Minibinder variants against an HPt domain-containing protein

The target is an HPt domain-containing protein from Rhodobacterales.

Target sequence: MNPAPLCTLFNTLADHDAEDIVCRALQDIAIKLDHLQTSRRIGAFSEIPAPAKRMGAIADQIGLTEVALVARHTATAAEMRCGVALGATIARLERAFDAAVSHVWDFRDYA

Starting binder sequence: SEELYERGIEVVDRAIKDDPRLFDKAVEIGQETGDILEQFKQLAELIENPEIKAELEEVIEKLEAQ

Folding the sequences together gives this model.
């Protein structure tokens, strides 16, 4: 994780406004992840590259560097129609995102 | 068998996390063959971590027995 984008948001905006931006980004990533999981399950590989790339861009904007990296690998695997690689990257993407959400919540809630 | 397939994918996921160079190899293998068992076999040959390699070989063996 790169903390600089989150630090910038919280240093330049009121806390509520920075939290809204981060929450919306996390929600957008979660919606796209669900779409990727569904698309893989039904074999709709052509539906994966665009939302995976957009997910990666959003993740970069808030410093979720592992999510961004794995999202790019997911897009590549889908473009190349490589089912094992695609399955592996979506599984990794899910775990990387869950870890990232945990870190964001811990950051907000510590005293 | 579907459970074994997903277990194999989970092992490959850990292999790629352990050695990121394997991702490009997994893509190349998948472009050469659509056969999932064959993809697992070729990846197992490339995995250097002996514990992860053995896990994938176990999945392969169970898939071949079914």
């Amino acid at each position: 994780m790169n903390p600089a984008p989150l630090c910038t948001l919280f240093n330049t905006l009121a806390d509520h406004d920075a939290e809204d931006i981060v929450c919306r980004a996390l929600q957008d990533i979660a919606i796209k992840l669900d779409h990727l999981q569904t698309s893989r399950r039904i074999g709709a590989f052509s539906e994966i590259p665009a939302p995976a790339k957009r997910m990666g861009a959003i993740a970069d904007q808030i410093g979720l560097t592992e999510v961004a990296l794995v999202a790019r690998h997911t897009a590549t695997a889908a473009e190349m129609r490589c089912g094992v690689a695609l399955g592996a990257t979506i599984a990794r993407l899910e775990r990387a995102f869950d870890a990232a959400v945990s870190h964001v919540w811990d950051f907000r809630d510590y005293a | 068998s579907e459970e074994l397939y997903e277990r194999g994918i989970e092992v490959v996921d850990r292999a790629i996390k352990d050695d990121p160079r394997l991702f490009d190899k997994a893509v190349e293998i998948g472009q050469e063959t659509g056969d999932i068992l064959e993809q697992f076999k070729q990846l197992a040959e490339l995995i250097e971590n002996p514990e992860i390699k053995a896990e994938l070989e176990e999945v392969i063996e169970k898939l071949e027995a079914q």

All structures here are computed, so every effect on binding is a prediction rather than a measurement.

E6V, in the binder's first helix, gives a poorer predicted binder than the starting design. The edit trades an acid for a small hydrophobic side chain, but neither design can be placed reliably on the target, so contacts cannot explain the difference. The starting design remains the reference, the best design so far and the one the next candidate is built on.

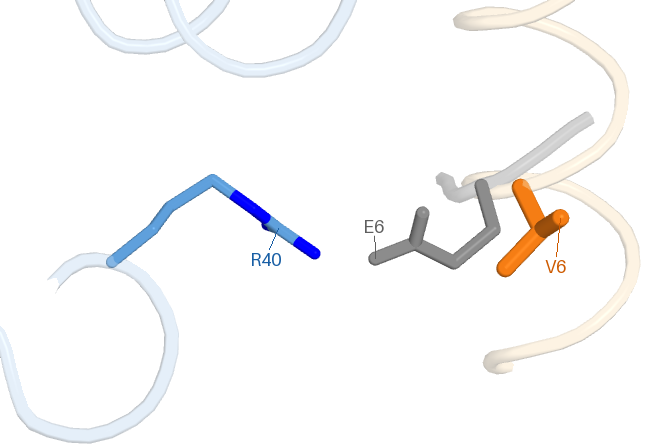
E6V beside target Arg40, with the old side chain in gray, the new one in orange and the target in blue. Only one of the repeated predictions is pictured each time, with dashes for its possible hydrogen bonds; some don't hold up in repeat predictions, and the text doesn't count them.

I9Y, also in helix 1, makes a far better predicted binder. The design now takes up a definite position, with Tyr9 lying against target Arg40, Val84 and Gly87. Glycine has no side chain, so it plausibly leaves room for a broad ring to settle between the valine and the arginine. This candidate becomes the reference.

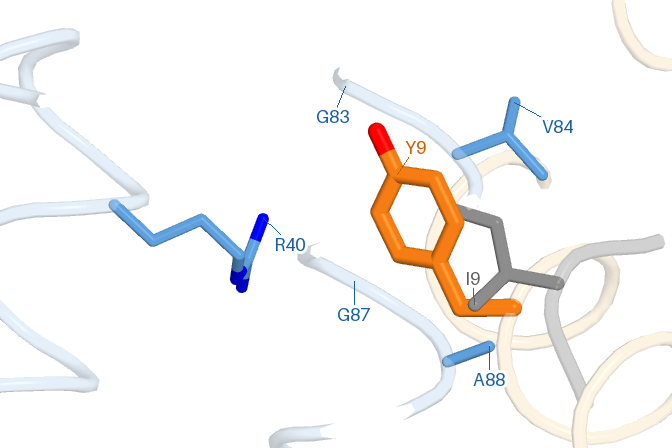
I9Y with target Arg40, Gly83, Val84, Gly87 and Ala88.

With K17Q in helix 1, the candidate is a better predicted binder. Lys17 has no consistent partner, whereas Gln17 rests against target Arg92. A neutral amide probably approaches that arginine more easily than a positively charged lysine does. The edit joins I9Y in the reference.

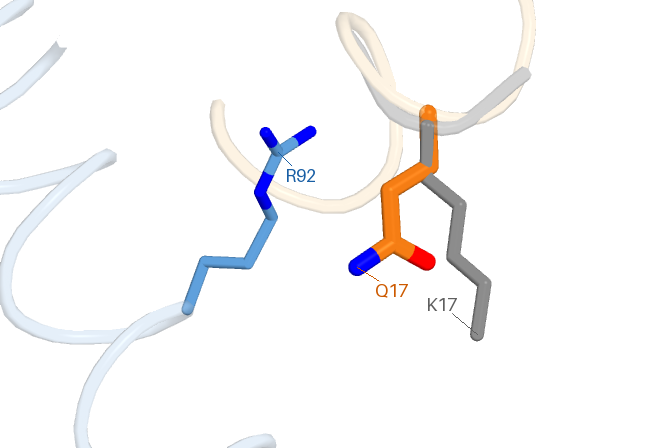
K17Q beside target Arg92.

G30V, in helix 2, yields a poorer predicted binder. Gly30 only grazes target Arg81 and Cys82, while Val30 sits against Cys82. Binder Phe23 gains contacts with target Ala77 and Ala85, and binder Gln39 gains a hydrogen bond to the target backbone at Gly83. On helix 1, however, Tyr9 leaves target Arg40, Asp13 leaves target Ala88, and Glu10 loses its salt bridge to target Arg95. The added bulk seems to shift the binder at that helix's expense, and Gly30 stays.

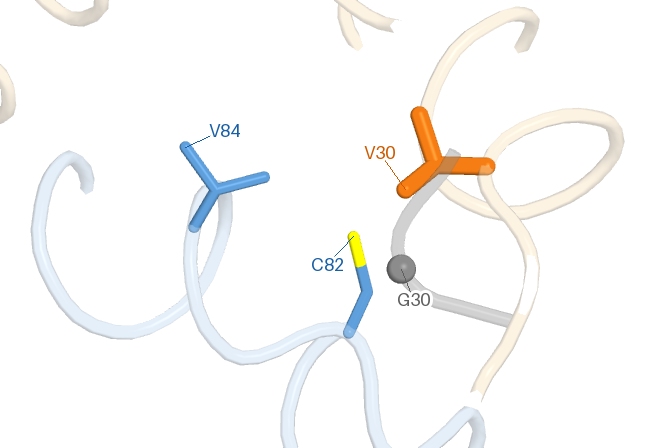
G30V with target Cys82 and Val84.

The candidate carrying A26V in helix 2 is a far poorer predicted binder. Ala26 meets target Ala85, and Val26 reaches Val84 as well. Binder Gln31 gains a hydrogen bond to the backbone of target Met80, but binder Gln39 loses its bond to the backbone of target Val84. Binder Val27 and Leu43 also part from target Cys82 and Val84, respectively. The fit probably leaves room for little more than a methyl group, and the reference keeps Ala26.

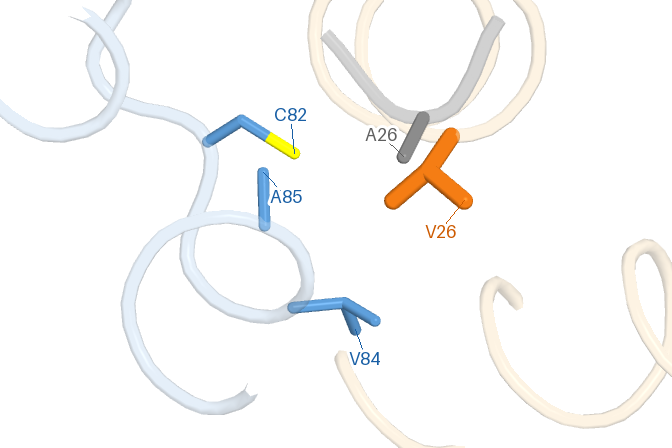
A26V with target Cys82, Val84 and Ala85.

V12I, in helix 1, produces a far poorer predicted binder. Val12 nestles against target Val84 and Ala88, but with Ile12 the binder has no dependable placement. Isoleucine is only one carbon larger, which suggests that valine already fills the available space. The edit is dropped.

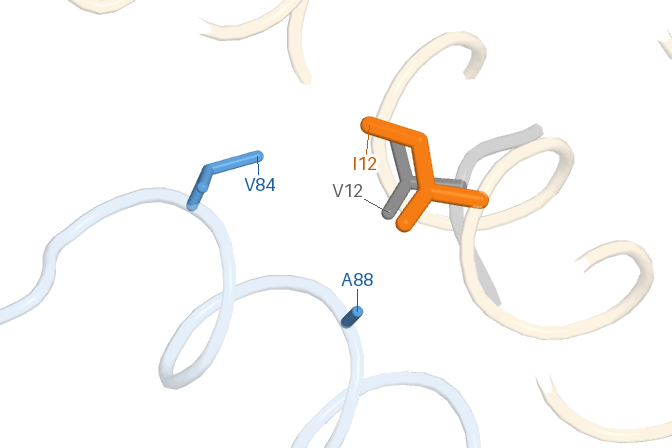
V12I with target Val84 and Ala88.

Y9D leaves the design a far poorer predicted binder. The ring that covers target Arg40, Val84 and Gly87 is gone, and the binding arrangement becomes uncertain. Aspartate could in principle pair with the arginine, but this spot appears to need a broad packing surface more than an opposite charge. Tyr9 is retained.

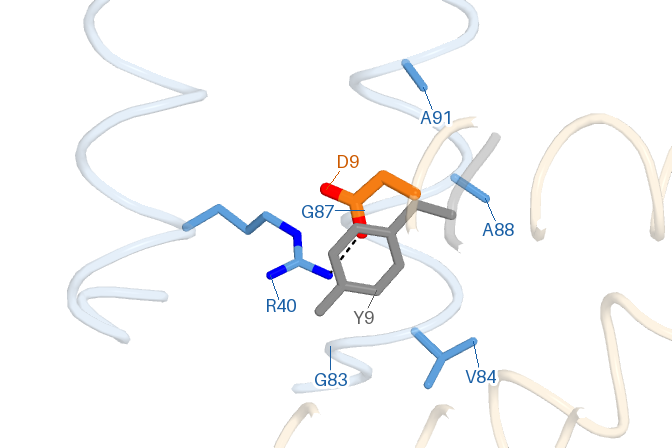
Y9D with target Arg40, Gly83, Val84, Gly87, Ala88 and Ala91.

I36E, in helix 3, gives a better predicted binder. Both side chains lie against target Gly83 and Val84. Elsewhere, binder Glu6 loses a salt bridge to target Arg41, and binder Leu43 draws back from target Val84, so the contacts do not explain the gain. An acid may simply suit a target face rich in arginine. The reference now carries I9Y/K17Q/I36E.

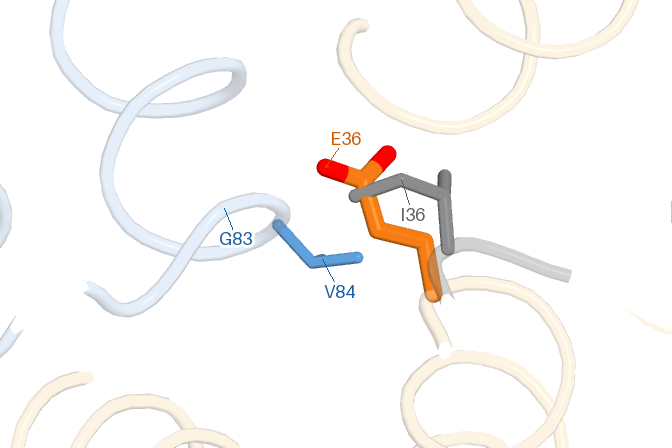
I36E with target Gly83 and Val84.

After Q31V in helix 2, the candidate is about as good a predicted binder as the reference. Valine leans on target Met80 as glutamine does, suggesting that this contact does not depend on the amide. Gln31 stays.

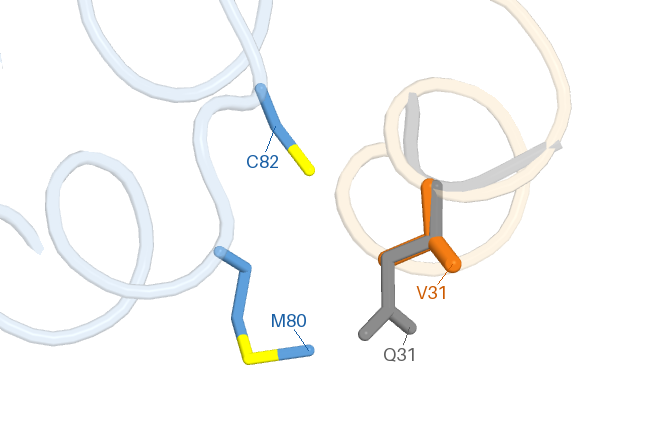
Q31V with target Met80 and Cys82.

V27F, in helix 2, makes neither a better nor a poorer predicted binder. Val27 contacts target Met80 and Cys82, while the ring spreads over Thr76, Ala77, Met80 and Ala85. Binder Glu2 and Glu6 gain salt bridges to target Arg40 and Arg41, and binder Gln31 gains a hydrogen bond to the backbone of target Met80. In exchange, binder Phe23 loses target Thr89 and binder Ala26 loses target Ala85. The gains and losses apparently cancel, and Val27 is kept.

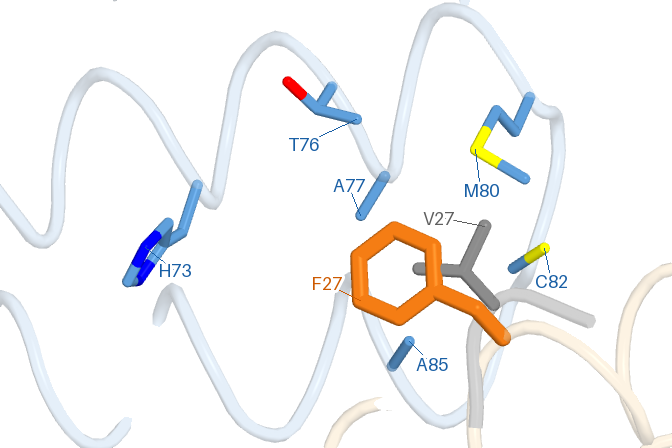
V27F with target His73, Thr76, Ala77, Met80, Cys82 and Ala85.

F40E, in helix 3, results in a comparable predicted binder. Glu40 takes over the contact that Phe40 makes with target Val84, perhaps through the nonpolar stem of its side chain. The ring seems dispensable here, and the reference is unchanged.

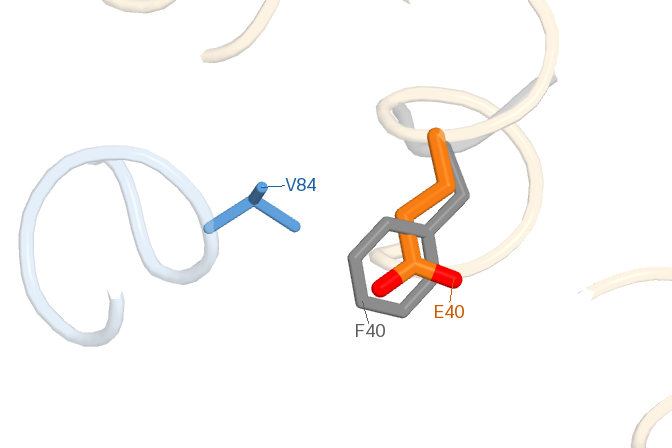
F40E beside target Val84.

With E6D, the design is much the same as a predicted binder. Either acid forms a salt bridge with target Arg40, so the shorter reach of aspartate appears sufficient. Glu6 remains.

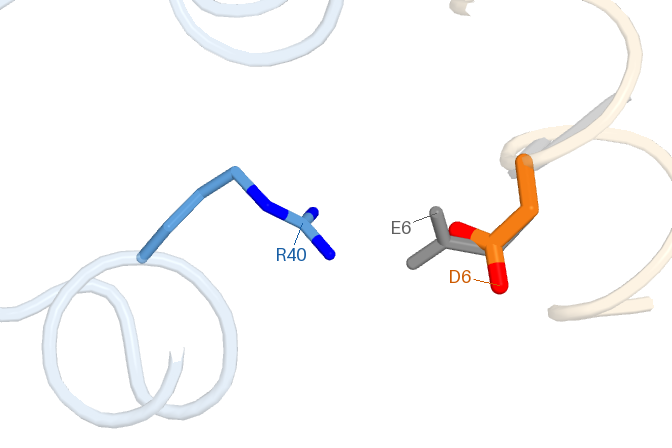
E6D beside target Arg40.

The Q31K candidate is a predicted binder on a par with the reference. Lysine keeps the contact with target Met80, as valine does, so this position seems tolerant of both shape and charge. The edit is not carried forward.

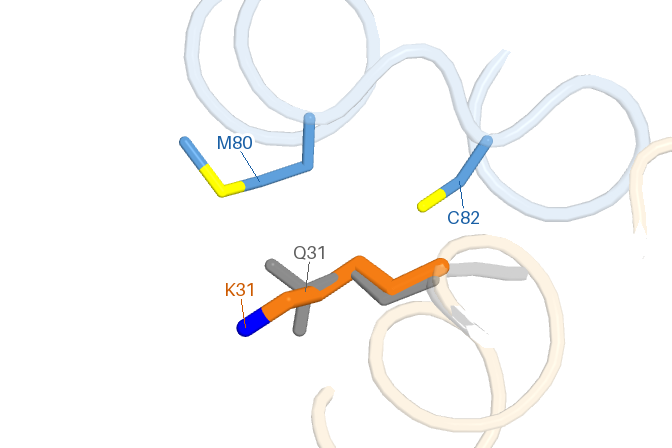
Q31K with target Met80 and Cys82.

V27I gives a roughly equivalent predicted binder. Ile27 holds on to target Met80 and Cys82 and adds Ala77. As with phenylalanine, there appears to be room for a larger side chain but no net benefit from it. Val27 stays.

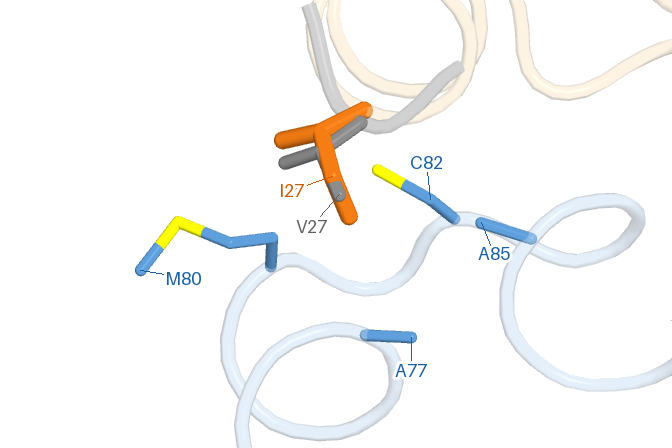
V27I with target Ala77, Met80, Cys82 and Ala85.

E36D leaves the candidate about level with the reference as a predicted binder. Asp36 lies against target Gly83 and Val84 like Glu36, and binder Leu43 regains its packing against Val84. This fits the idea that charge or polarity matters more than length at position 36. Glu36 is retained.

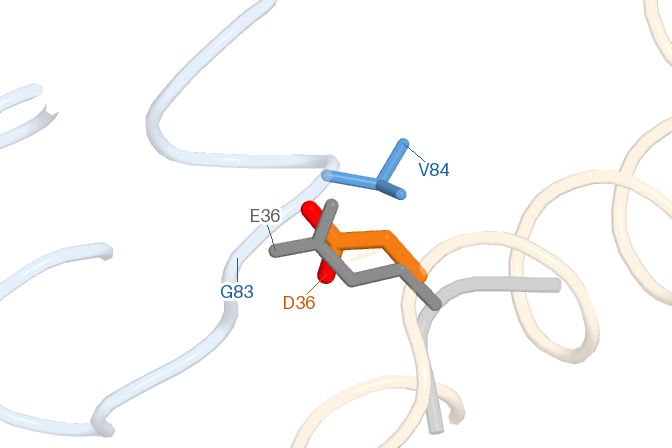
E36D with target Gly83 and Val84.

L43Q, in helix 3, makes a similarly good predicted binder. Leu43 only brushes target Val84, and Gln43 has no lasting contact with the target, so there is probably little to lose at this edge of the interface. The reference keeps Leu43.

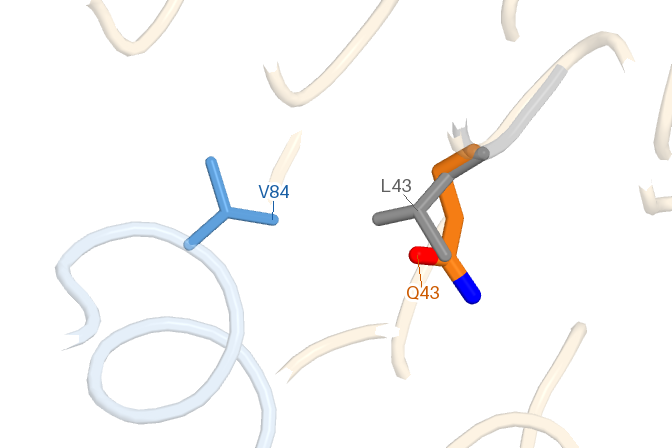
L43Q beside target Val84.

The best design of the series carries I9Y/K17Q/I36E. It is a far better predicted binder than the starting design, and its interface is modeled with confidence.

Final binder sequence: SEELYERGYEVVDRAIQDDPRLFDKAVEIGQETGDELEQFKQLAELIENPEIKAELEEVIEKLEAQ

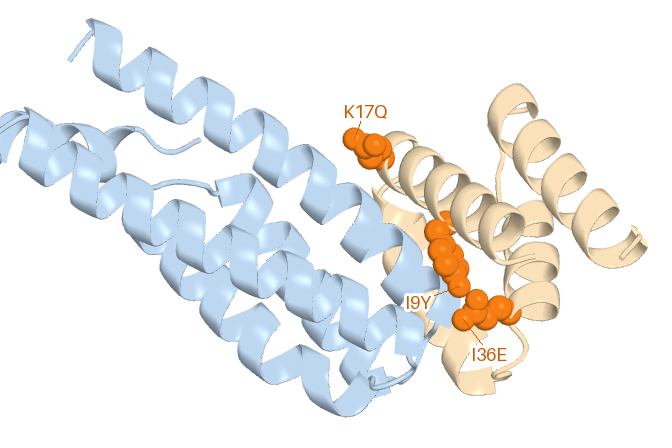
The final complex, with the target in pale blue, the binder in pale orange and the side chains changed by I9Y/K17Q/I36E as orange spheres.

The predictions favor a binder that surrounds target Val84 and its neighbors with closely fitted side chains. On helix 1, that means a broad ring, Tyr9, over target Arg40, Val84 and Gly87, and a compact Val12 against target Val84 and Ala88. On helix 2, it means small residues, Ala26 and Gly30, facing target Ala85 and Cys82. Binder Phe23 adds packing against target His73, Thr76 and Thr89, and binder Gln39 hydrogen-bonds to the backbone of target Val84, though neither position is varied here.

Around this core, the models favor acidic or neutral polar side chains: an acid at binder position 6 for target Arg40, Gln17 over lysine beside target Arg92, and either acid over isoleucine at binder position 36. Binder Asp13, also unvaried, pairs with target Arg95. Binder positions 27, 31, 40 and 43 accept the replacements tried with no clear change in predicted binding. The edits to avoid are those that remove the ring at position 9 or add bulk at 12, 26 or 30, even where the larger side chain gains a contact of its own.